# Stepwise edits to a nanobody against a bacterial transglycosylase SLT domain

The target was a transglycosylase SLT domain-containing protein from bacteria, in a sequence that may cover only one domain of the full protein. Enzymes of this family cleave the peptidoglycan of the bacterial cell wall.

Target sequence: MASLIVTATTSGAAGSSALLNQLVQAQDAPIEVTETYTVESPKTEAGAKIFQQVLAASKRHGLHPDSVLRVASCESNFRQYNAETGKVLRGRVNGADVGVFQINEKYHLIQSQKLGFNIYEAEGNIEYAMWLMKKEGNRHWNWSKPCWGSERELKN

The binder was a nanobody, a single antibody domain that reaches its target mainly through three variable loops, CDR1 to CDR3. Its residues are numbered here sequentially along the chain shown.

Starting nanobody sequence: QVQLQESGGGLVQPGGSLRLSCAASGSTFNIIAMGWYRQVPGKERELVATINSKGMTSFADSARGRFTISRGNAKNTVYLQMNNLKPEDTAVYYCWSLEDSVTGAETWGQGTQVTVSS

Folding the sequences together gives this model.
Amino acid sequence: MASLIVTATTSGAAGSSALLNQLVQAQDAPIEVTETYTVESPKTEAGAKIFQQVLAASKRHGLHPDSVLRVASCESNFRQYNAETGKVLRGRVNGADVGVFQINEKYHLIQSQKLGFNIYEAEGNIEYAMWLMKKEGNRHWNWSKPCWGSERELKN
Amino acid sequence: QVQLQESGGGLVQPGGSLRLSCAASGSTFNIIAMGWYRQVPGKERELVATINSKGMTSFADSARGRFTISRGNAKNTVYLQMNNLKPEDTAVYYCWSLEDSVTGAETWGQGTQVTVSS
Repeated sequence: MASLIVTATTSGAAGSSALLNQLVQAQDAPIEVTETYTVESPKTEAGAKIFQQVLAASKRHGLHPDSVLRVASCESNFRQYNAETGKVLRGRVNGADVGVFQINEKYHLIQSQKLGFNIYEAEGNIEYAMWLMKKEGNRHWNWSKPCWGSERELKN
Repeated sequence: QVQLQESGGGLVQPGGSLRLSCAASGSTFNIIAMGWYRQVPGKERELVATINSKGMTSFADSARGRFTISRGNAKNTVYLQMNNLKPEDTAVYYCWSLEDSVTGAETWGQGTQVTVSS
């Protein structure tokens, strides 16, 4: 379902003057890169910003973006804060679950603080979730696996 | 092994400011976070602030808004800028580091006294 139409590459040829001219011309041409994910960006400005933060963080951490985006979609629909109160988003069933990835503060607050991640702000919540997924896979979100589960989460 | 050396403590009046410094030396390659704890006699050490290798920070509620934490140019030095100090901030402040290793090794400095008194 995801497609990547064109990737400009410099592999293996950077030393030749003929290939350098080709690389310069390729950089002048527009590159249409189309990536599709099973989750679309939210239409609100705040949600779209969180979507882009999650996407970028997943790539920086070498995680599969579609898997990560599905978890964030299922857990919070890309929300760090309750839009009406301005306070951090908490889980409806478990009020200790916090923010974009619904990080359980009772289990994770001390570790997140030691690692320098503020889970009550979007960047820290996202980065701590990436750290957990890289270290332990998606097992901390197993409760919501019926929502986000796919073959791609197996690669994390 | 990591060694941590603090400086910058002292006596200050309420409302004043201090800057604590901590230099890490030794086998510092695997340090992923550094920060500050403080301890009042008879109580457990409490986290004050952390900065990680990505430059992200976290703070205890008591420090938020009054303290800042930063890294020096060499990346092995951290600073705690403490503003609007209150008598409740009186404590021994310890530099602390965390390694990204299987053991998650923590290292502590010797501590520097901060006293806020008129």

All structures here were computed, and each change in binding reflects how a structure prediction model rated that variant's interface; nothing was measured.

In the starting model, the nanobody sat over the target's Q113–N118 stretch and a neighbouring helix carrying E123, E127 and W131. CDR2 supplied most of the contacts. The side chains of T50 and S58 hydrogen-bonded to the backbone of target Q113 and packed against G116, while N52 hydrogen-bonded to the backbone of L115. M56 lay against F117, E123 and E127. From CDR3, W96 covered the target's K114 and E106 formed a salt bridge with it. Framework residue L47 rested on Q113.

Each mutant below was compared with the parent sequence, meaning the best design up to that point.

## 1. M56N

The first edit replaced M56, in CDR2, with asparagine. In the parent sequence the methionine packed against target residues F117, E123 and E127. Predicted binding was greatly reduced, and the parent sequence was kept. The model gave no reliable placement for N56, so its new contacts cannot be described. Asparagine is shorter and more polar than methionine, which probably suited the aromatic face of F117 less well.

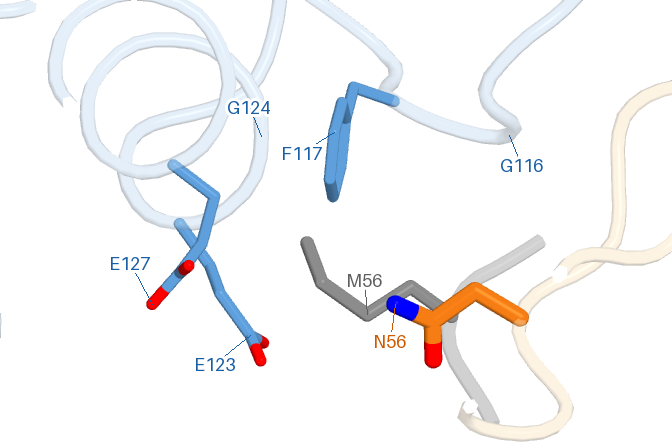
Close-up of M56N, with the old side chain in gray, the new one in orange and target residues G116, F117, E123, G124 and E127 in blue. Dashes in these pictures mark polar contacts in a single prediction; only those that persist from model to model count as bonds in the text.

## 2. T50F

Here T50, also in CDR2, became phenylalanine. The threonine had hydrogen-bonded through its side chain to the backbone of target Q113 and packed on G116. The modelled interaction became far weaker, so T50 stayed. No dependable pose was found for the mutant. Phenylalanine cannot make a side-chain hydrogen bond of this kind and is much bulkier, and either difference may have counted.

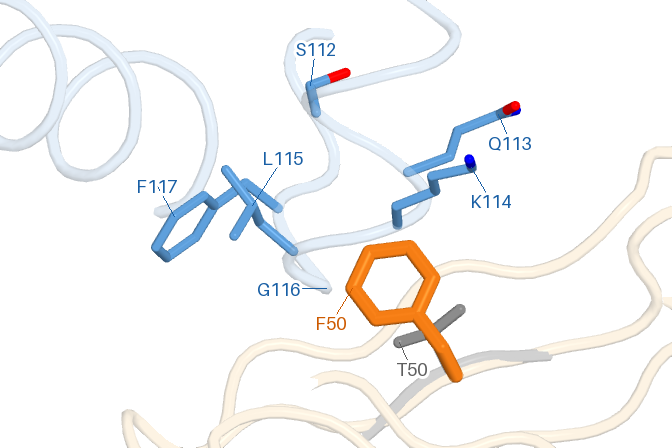
Close-up of T50F laid onto the earlier design's pose, with target residues S112 to F117.

## 3. N52M/S58H

This mutant joined two CDR2 edits. N52 had hydrogen-bonded to the backbone of target L115, and S58 to the backbone of Q113 while also packing on G116. With both replaced, the modelled interface deteriorated severely, and neither edit was carried forward. The prediction did not place M52 or H58 with confidence. Methionine cannot replace asparagine's hydrogen bond, which is one likely cause, but the pair does not show how much each edit contributed.

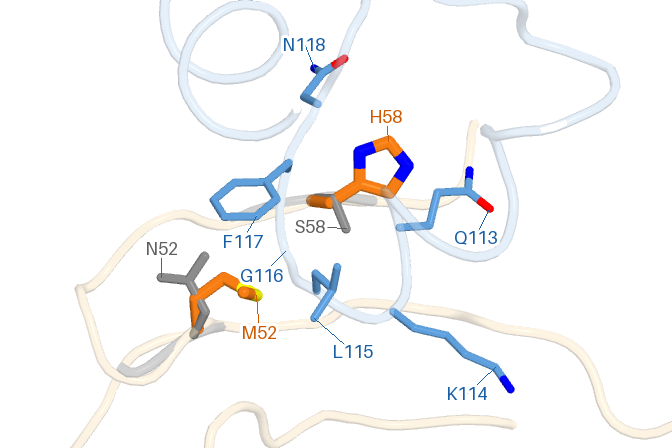
Close-up of N52M and S58H laid onto the earlier design's pose, with target residues Q113 to N118.

## 4. N52A

Alanine was then tried alone at position 52, removing most of the side chain that had bonded to the backbone of target L115. Predicted binding again fell by a large margin, and the parent sequence remained unchanged. The pose was too uncertain to read contacts from. Since alanine is small, crowding is an unlikely explanation; the loss of the polar group is the simpler inference.

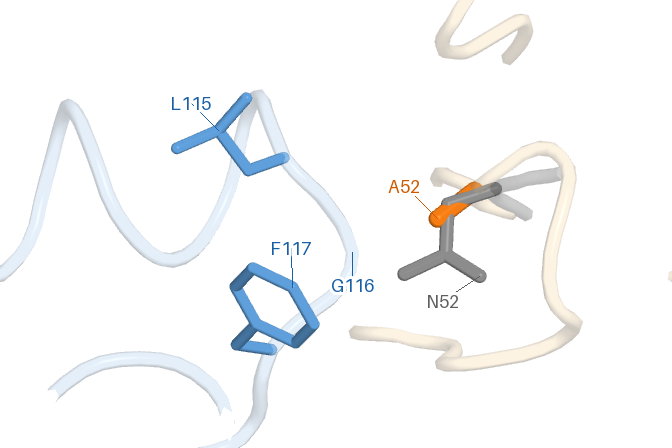
Close-up of N52A laid onto the earlier design's pose, with target residues L115, G116 and F117.

## 5. S58W

At position 58, serine gave way to tryptophan, the largest side chain available. The serine's hydrogen bond to the backbone of target Q113 and its packing on G116 were both at stake. The modelled interface improved, and W58 entered the parent sequence.

The new ring packed on Q113, G116 and N118. Elsewhere, the binder's I32 and L98 now packed on L115, and L47 on K114. The broad aromatic surface probably made up for the lost hydrogen bond.

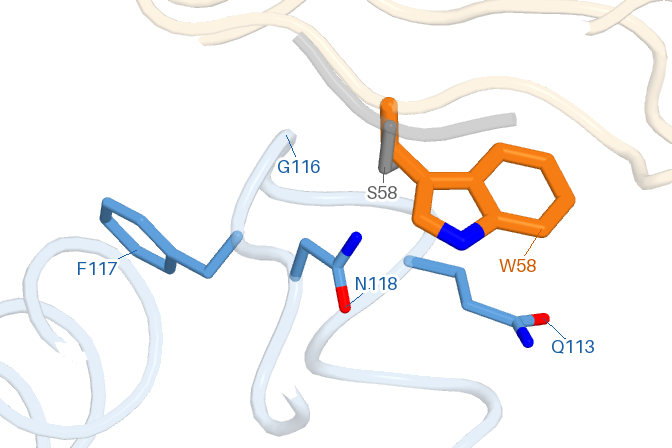
Close-up of S58W, with target residues Q113, G116, F117 and N118.

## 6. T50K/E106Y

Two edits were made to the new parent sequence. In it, T50 hydrogen-bonded to the backbone of target Q113 and packed on K114, while E106, in CDR3, held a salt bridge with that same lysine. The double mutant's modelled interaction was much weaker, and both original residues were retained. Neither new side chain was placed reliably. Together the edits brought a positive charge towards K114 and removed the negative charge that had paired with it, a plausible reason for the loss, though their effects cannot be separated.

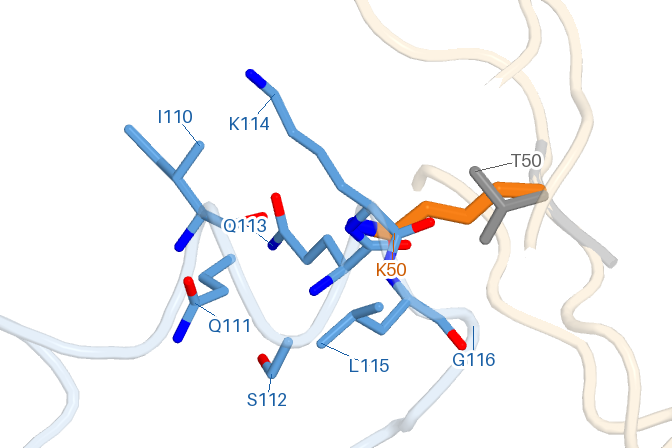
Close-up of T50K laid onto the earlier design's pose, with target residues I110 to G116.

## 7. N52F/W96E

Position 52 was changed again, this time to phenylalanine, together with W96E in CDR3. N52 supplied the hydrogen bond to the backbone of target L115, and W96 packed on K114. Predicted binding was sharply reduced, leaving the parent sequence as it was. No trustworthy contacts could be assigned to F52 or E96. Phenylalanine cannot restore the asparagine's hydrogen bond, in keeping with the earlier failure of alanine, but the part played by W96E remains unknown.

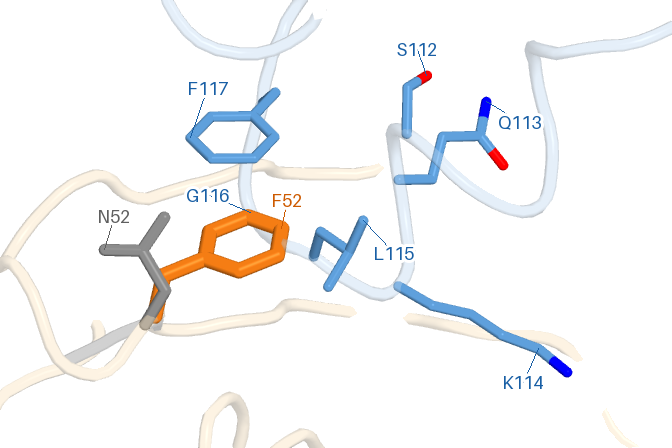
Close-up of N52F laid onto the earlier design's pose, with target residues S112 to F117.

## 8. K54Y/M56H

Both edits fell in CDR2. K54 made only slight contact with target residues H61 and E127, whereas M56 packed firmly on F117, E123 and E127. The mutant was predicted to bind far less well, and it was set aside.

This time the new contacts could be read. Y54 packed on H61, and H56 touched F117 and E127 while hydrogen-bonding to E123. These contacts do not account for so large a drop. Losing lysine's positive charge near E127 may have contributed.

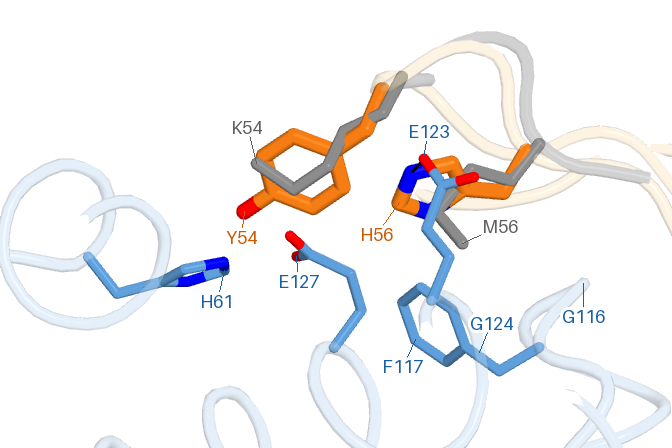
Close-up of M56H and K54Y, with target residues H61, G116, F117, E123, G124 and E127.

## 9. L98I

L98, in CDR3, packed on the target's L115. Isoleucine has the same size and is just as greasy, but it branches closer to the backbone. Even so, the modelled interface deteriorated badly, and L98 was kept. I98 made only faint contact with K114 and L115, although the binder's A33 gained packing on L115. The different shape probably filled the space beside L115 less well, yet the size of the loss exceeds what these contacts explain.

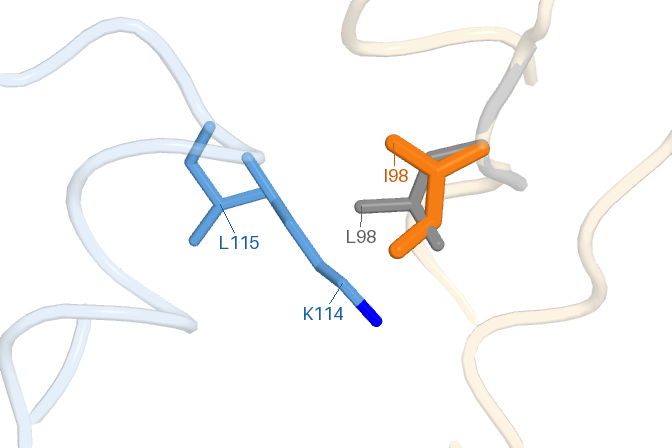
Close-up of L98I, with target residues K114 and L115.

## 10. T57V/L98I

The same CDR3 edit returned with T57V in CDR2. T57 had only a marginal contact with target G116, while L98 packed on L115. The modelled interaction was again much weaker, and the parent sequence stood. Neither replacement had a dependable position. L98I had already been damaging alone in this same parent, so it may account for much of the result; whether T57V helped or harmed cannot be told.

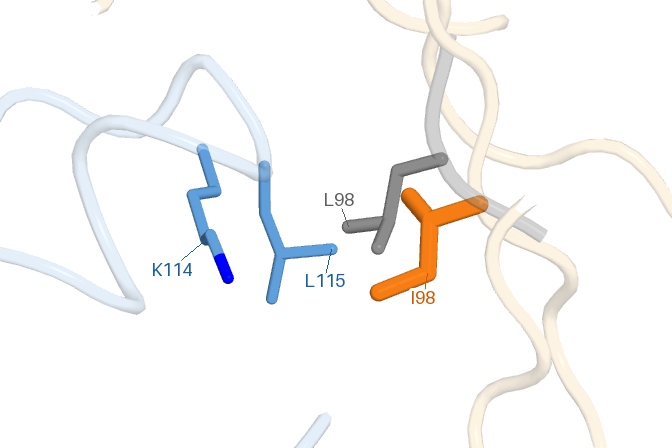
Close-up of L98I, with target residues K114 and L115.

## 11. A33E

A33, in CDR1, lay close to target residues K114 and L115 without packing strongly on either. Glutamate offered a negative charge near the lysine, but also a much larger side chain. Predicted binding was heavily reduced, and alanine was retained. The model did not settle on a credible placement for E33. The added bulk, or a charge brought close to greasy L115, probably outweighed any attraction to K114.

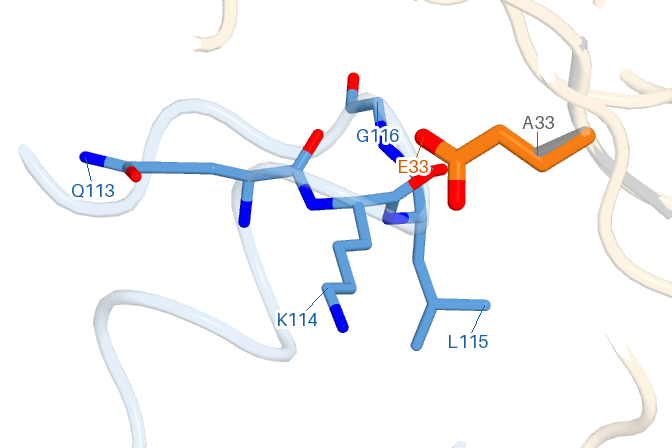
Close-up of A33E laid onto the earlier design's pose, with target residues Q113 to G116.

## 12. M56N

This edit had been made before, but now the parent sequence carried W58. M56 still packed on target residues F117, E123 and E127. Predicted binding was reduced, plainly but less drastically than in the starting design, and methionine stayed.

N56 kept its contact with F117 but lost those with E123 and E127. The backbone of T57 gained a hydrogen bond to the backbone of G116, evidently not enough to compensate. Asparagine's shorter reach fits the loss of contact.

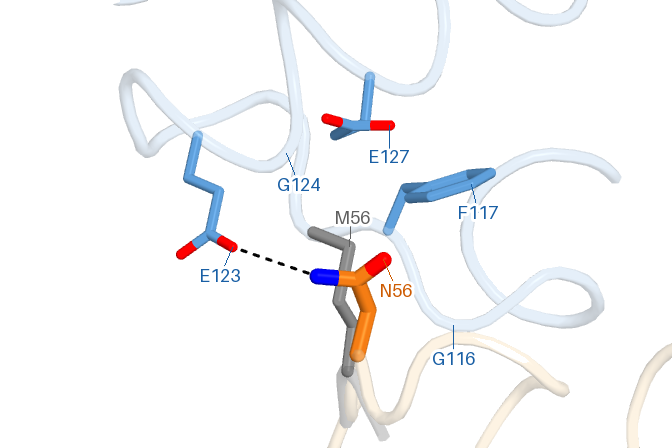
Close-up of M56N, with target residues G116, F117, E123, G124 and E127.

## 13. W58H

Histidine replaced the tryptophan that had packed on target residues Q113, G116 and N118. The modelled interaction became far weaker, and W58 was kept. H58 could not be placed confidently. Its ring is smaller and more polar than tryptophan's, so it probably offered less surface for packing.

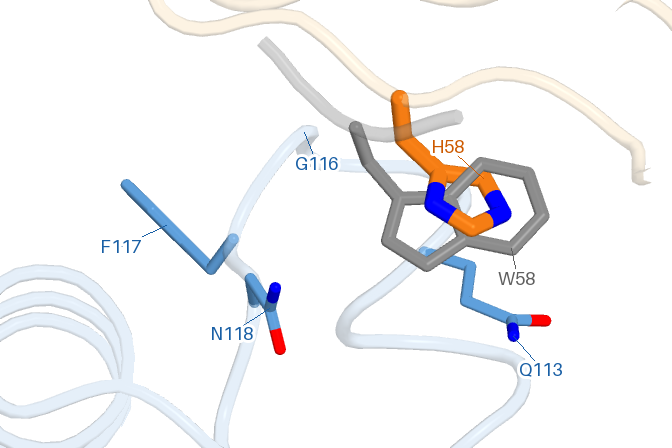
Close-up of W58H, with target residues Q113, G116, F117 and N118.

## 14. W58Y/S101W

Tyrosine was tried at position 58 alongside S101W in CDR3. W58 packed on target residues Q113, G116 and N118, while S101 merely approached K135. The double mutant's interface was predicted to be much poorer, and neither edit was adopted.

Y58 packed on Q113 and G116 and hydrogen-bonded to Q113, while W101 packed on Q111, W131 and K135. However, the binder's I32 lost its packing on L115 and L47 its packing on K114. Bulky W101 may have shifted the binder, but the two edits were not tested apart.

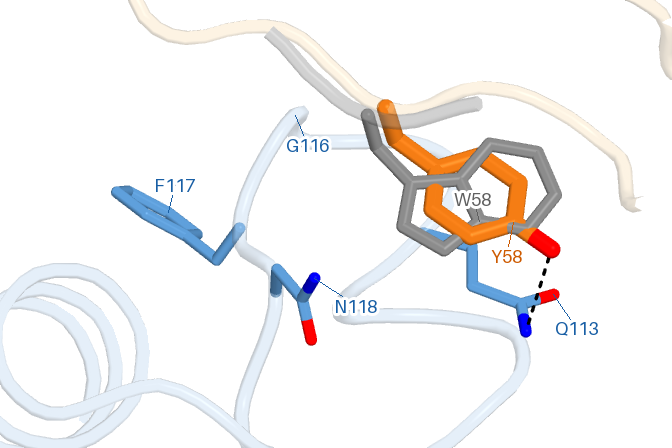
Close-up of W58Y, with target residues Q113, G116, F117 and N118.

## 15. I32F

I32, in CDR1, packed on the target's L115. Phenylalanine kept the greasy character and added a flat aromatic ring. The modelled interface improved, and F32 joined W58 in the parent sequence. F32 held on to L115 and also packed on F117 and W131. The larger aromatic side chain probably gained by covering more of this greasy, aromatic patch.

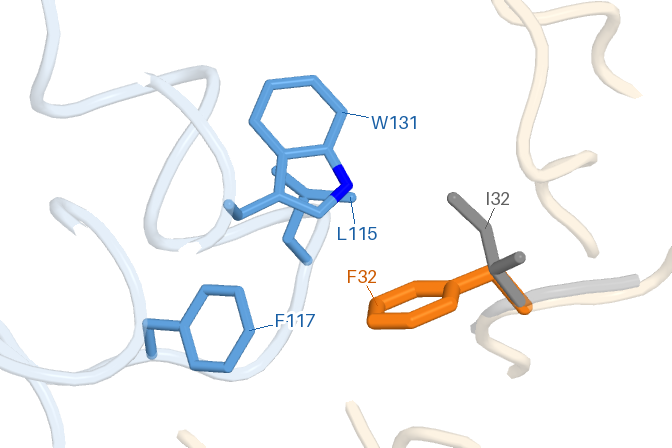
Close-up of I32F, with target residues L115, F117 and W131.

## 16. K54R/W58S

One edit exchanged K54 for another positively charged residue; the other returned position 58 to its original serine. K54 had only grazed target residues H61 and E127, whereas W58 packed on Q113, G116 and N118. Predicted binding was improved, and both edits were carried forward.

R54 formed salt bridges with E123 and E127, despite lying near the like-charged R60. S58 regained its hydrogen bond to the backbone of Q113, joined by one from the backbone of F59 to Q113. S101 now hydrogen-bonded to W131 and packed on it. In exchange, L47 lost K114, and L98 lost both K114 and L115. The new charge pairs are a likely source of the gain, but the edits were not separated.

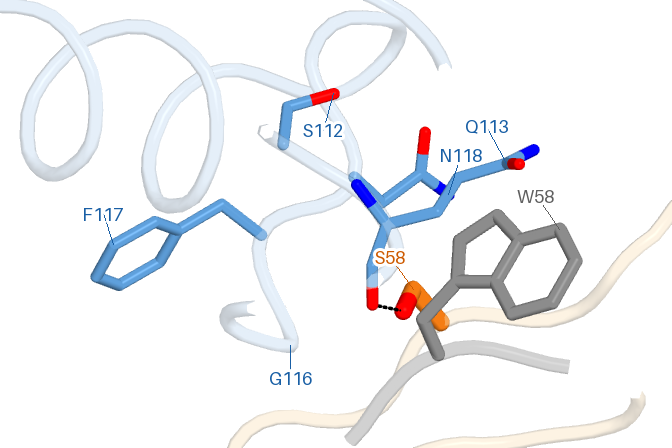
Close-up of W58S, with target residues S112, Q113, G116, F117 and N118.

## 17. F32W/F59L

F32 packed on target residues L115, F117 and W131, while F59 contributed a hydrogen bond from its backbone to Q113. Tryptophan and leucine replaced them. The modelled interaction became weaker, and the parent sequence was retained.

W32 hydrogen-bonded to the backbone of L115 and still packed on L115 and F117, but it no longer reached W131. S101 lost its hydrogen bond to W131, and L59 scarcely met Q113. New contacts from L47 to K114 and from the backbone of T57 to that of G116 did not offset this. The weaker hold on W131 is a reasonable explanation, with the share of each edit unresolved.

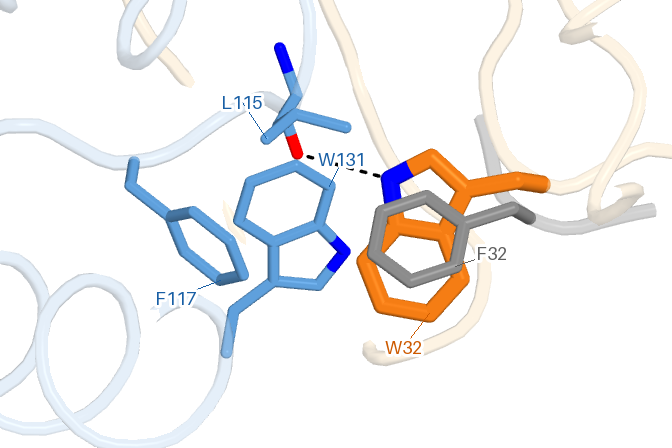
Close-up of F32W, with target residues L115, F117 and W131.

## 18. M56N/V102P

M56N was made once more, now with V102P in CDR3. M56 packed on target residues F117, E123 and E127; V102 was only loosely near K135. Predicted binding was greatly reduced, and neither edit was kept. No secure pose emerged for either residue. M56N had been unfavourable alone in two earlier parents, and proline restricts the backbone, so both edits may have contributed.

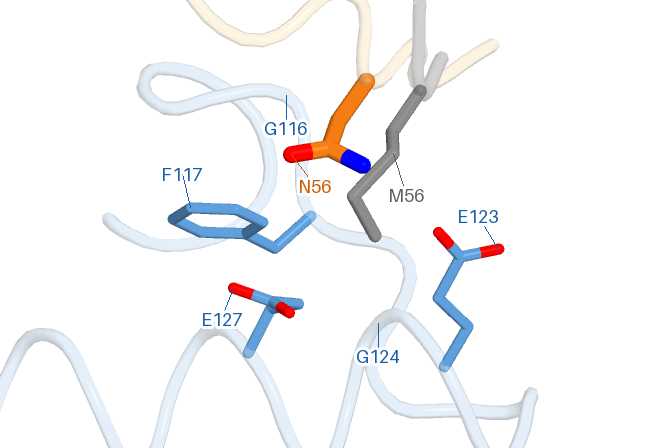
Close-up of M56N, with target residues G116, F117, E123, G124 and E127.

## The best design

The best design was the parent sequence left by K54R/W58S. It differed from the starting nanobody only by I32F and K54R, since position 58 had returned to serine. Its predicted binding was far better than that of the start, and its modelled interface was confident.

Final nanobody sequence: QVQLQESGGGLVQPGGSLRLSCAASGSTFNIFAMGWYRQVPGKERELVATINSRGMTSFADSARGRFTISRGNAKNTVYLQMNNLKPEDTAVYYCWSLEDSVTGAETWGQGTQVTVSS

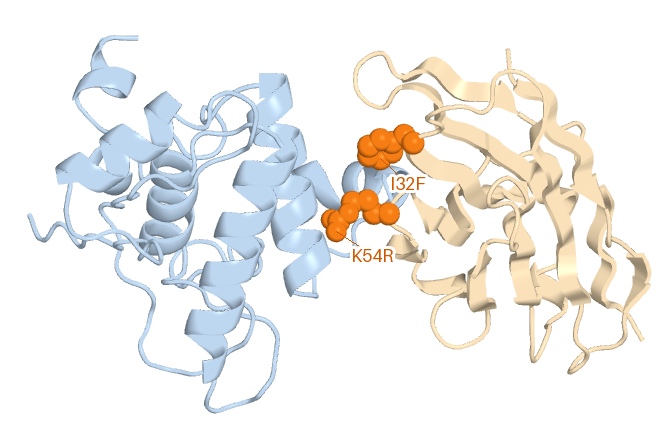
The whole final complex, with the target in pale blue, the binder in pale orange and the side chains that differ from the start as orange spheres.

## What this target wants from a binder

The predictions favored a CDR2 that bonds to the target's exposed backbone. At position 52, asparagine reached the backbone of L115; alanine failed alone, and methionine and phenylalanine failed in company. At position 50, threonine served Q113 in the same way. Phenylalanine failed there alone, as did lysine alongside E106Y.

Position 58 allowed two solutions, small serine with its hydrogen bond or broad tryptophan with its packing. Histidine was poor, while tyrosine was tested only beside S101W. Position 56 favored methionine against F117, E123 and E127. Asparagine was worse in every parent, and histidine also failed, though together with K54Y.

Position 32 favored phenylalanine over isoleucine against L115, F117 and W131; tryptophan looked less suitable, but F59L accompanied it. At position 54, a positive charge suited E123 and E127, and arginine engaged them more fully than lysine, although its gain came together with W58S.

Around K114, the models supported keeping W96 and the negative charge of E106, neither of which was tested alone. Glutamate at position 33 and isoleucine at position 98 are best avoided, even though L98 no longer touched the target in the final model. More broadly, the predictions advise against giving up a hydrogen bond to the target's backbone unless, as with W58, new packing can repay it.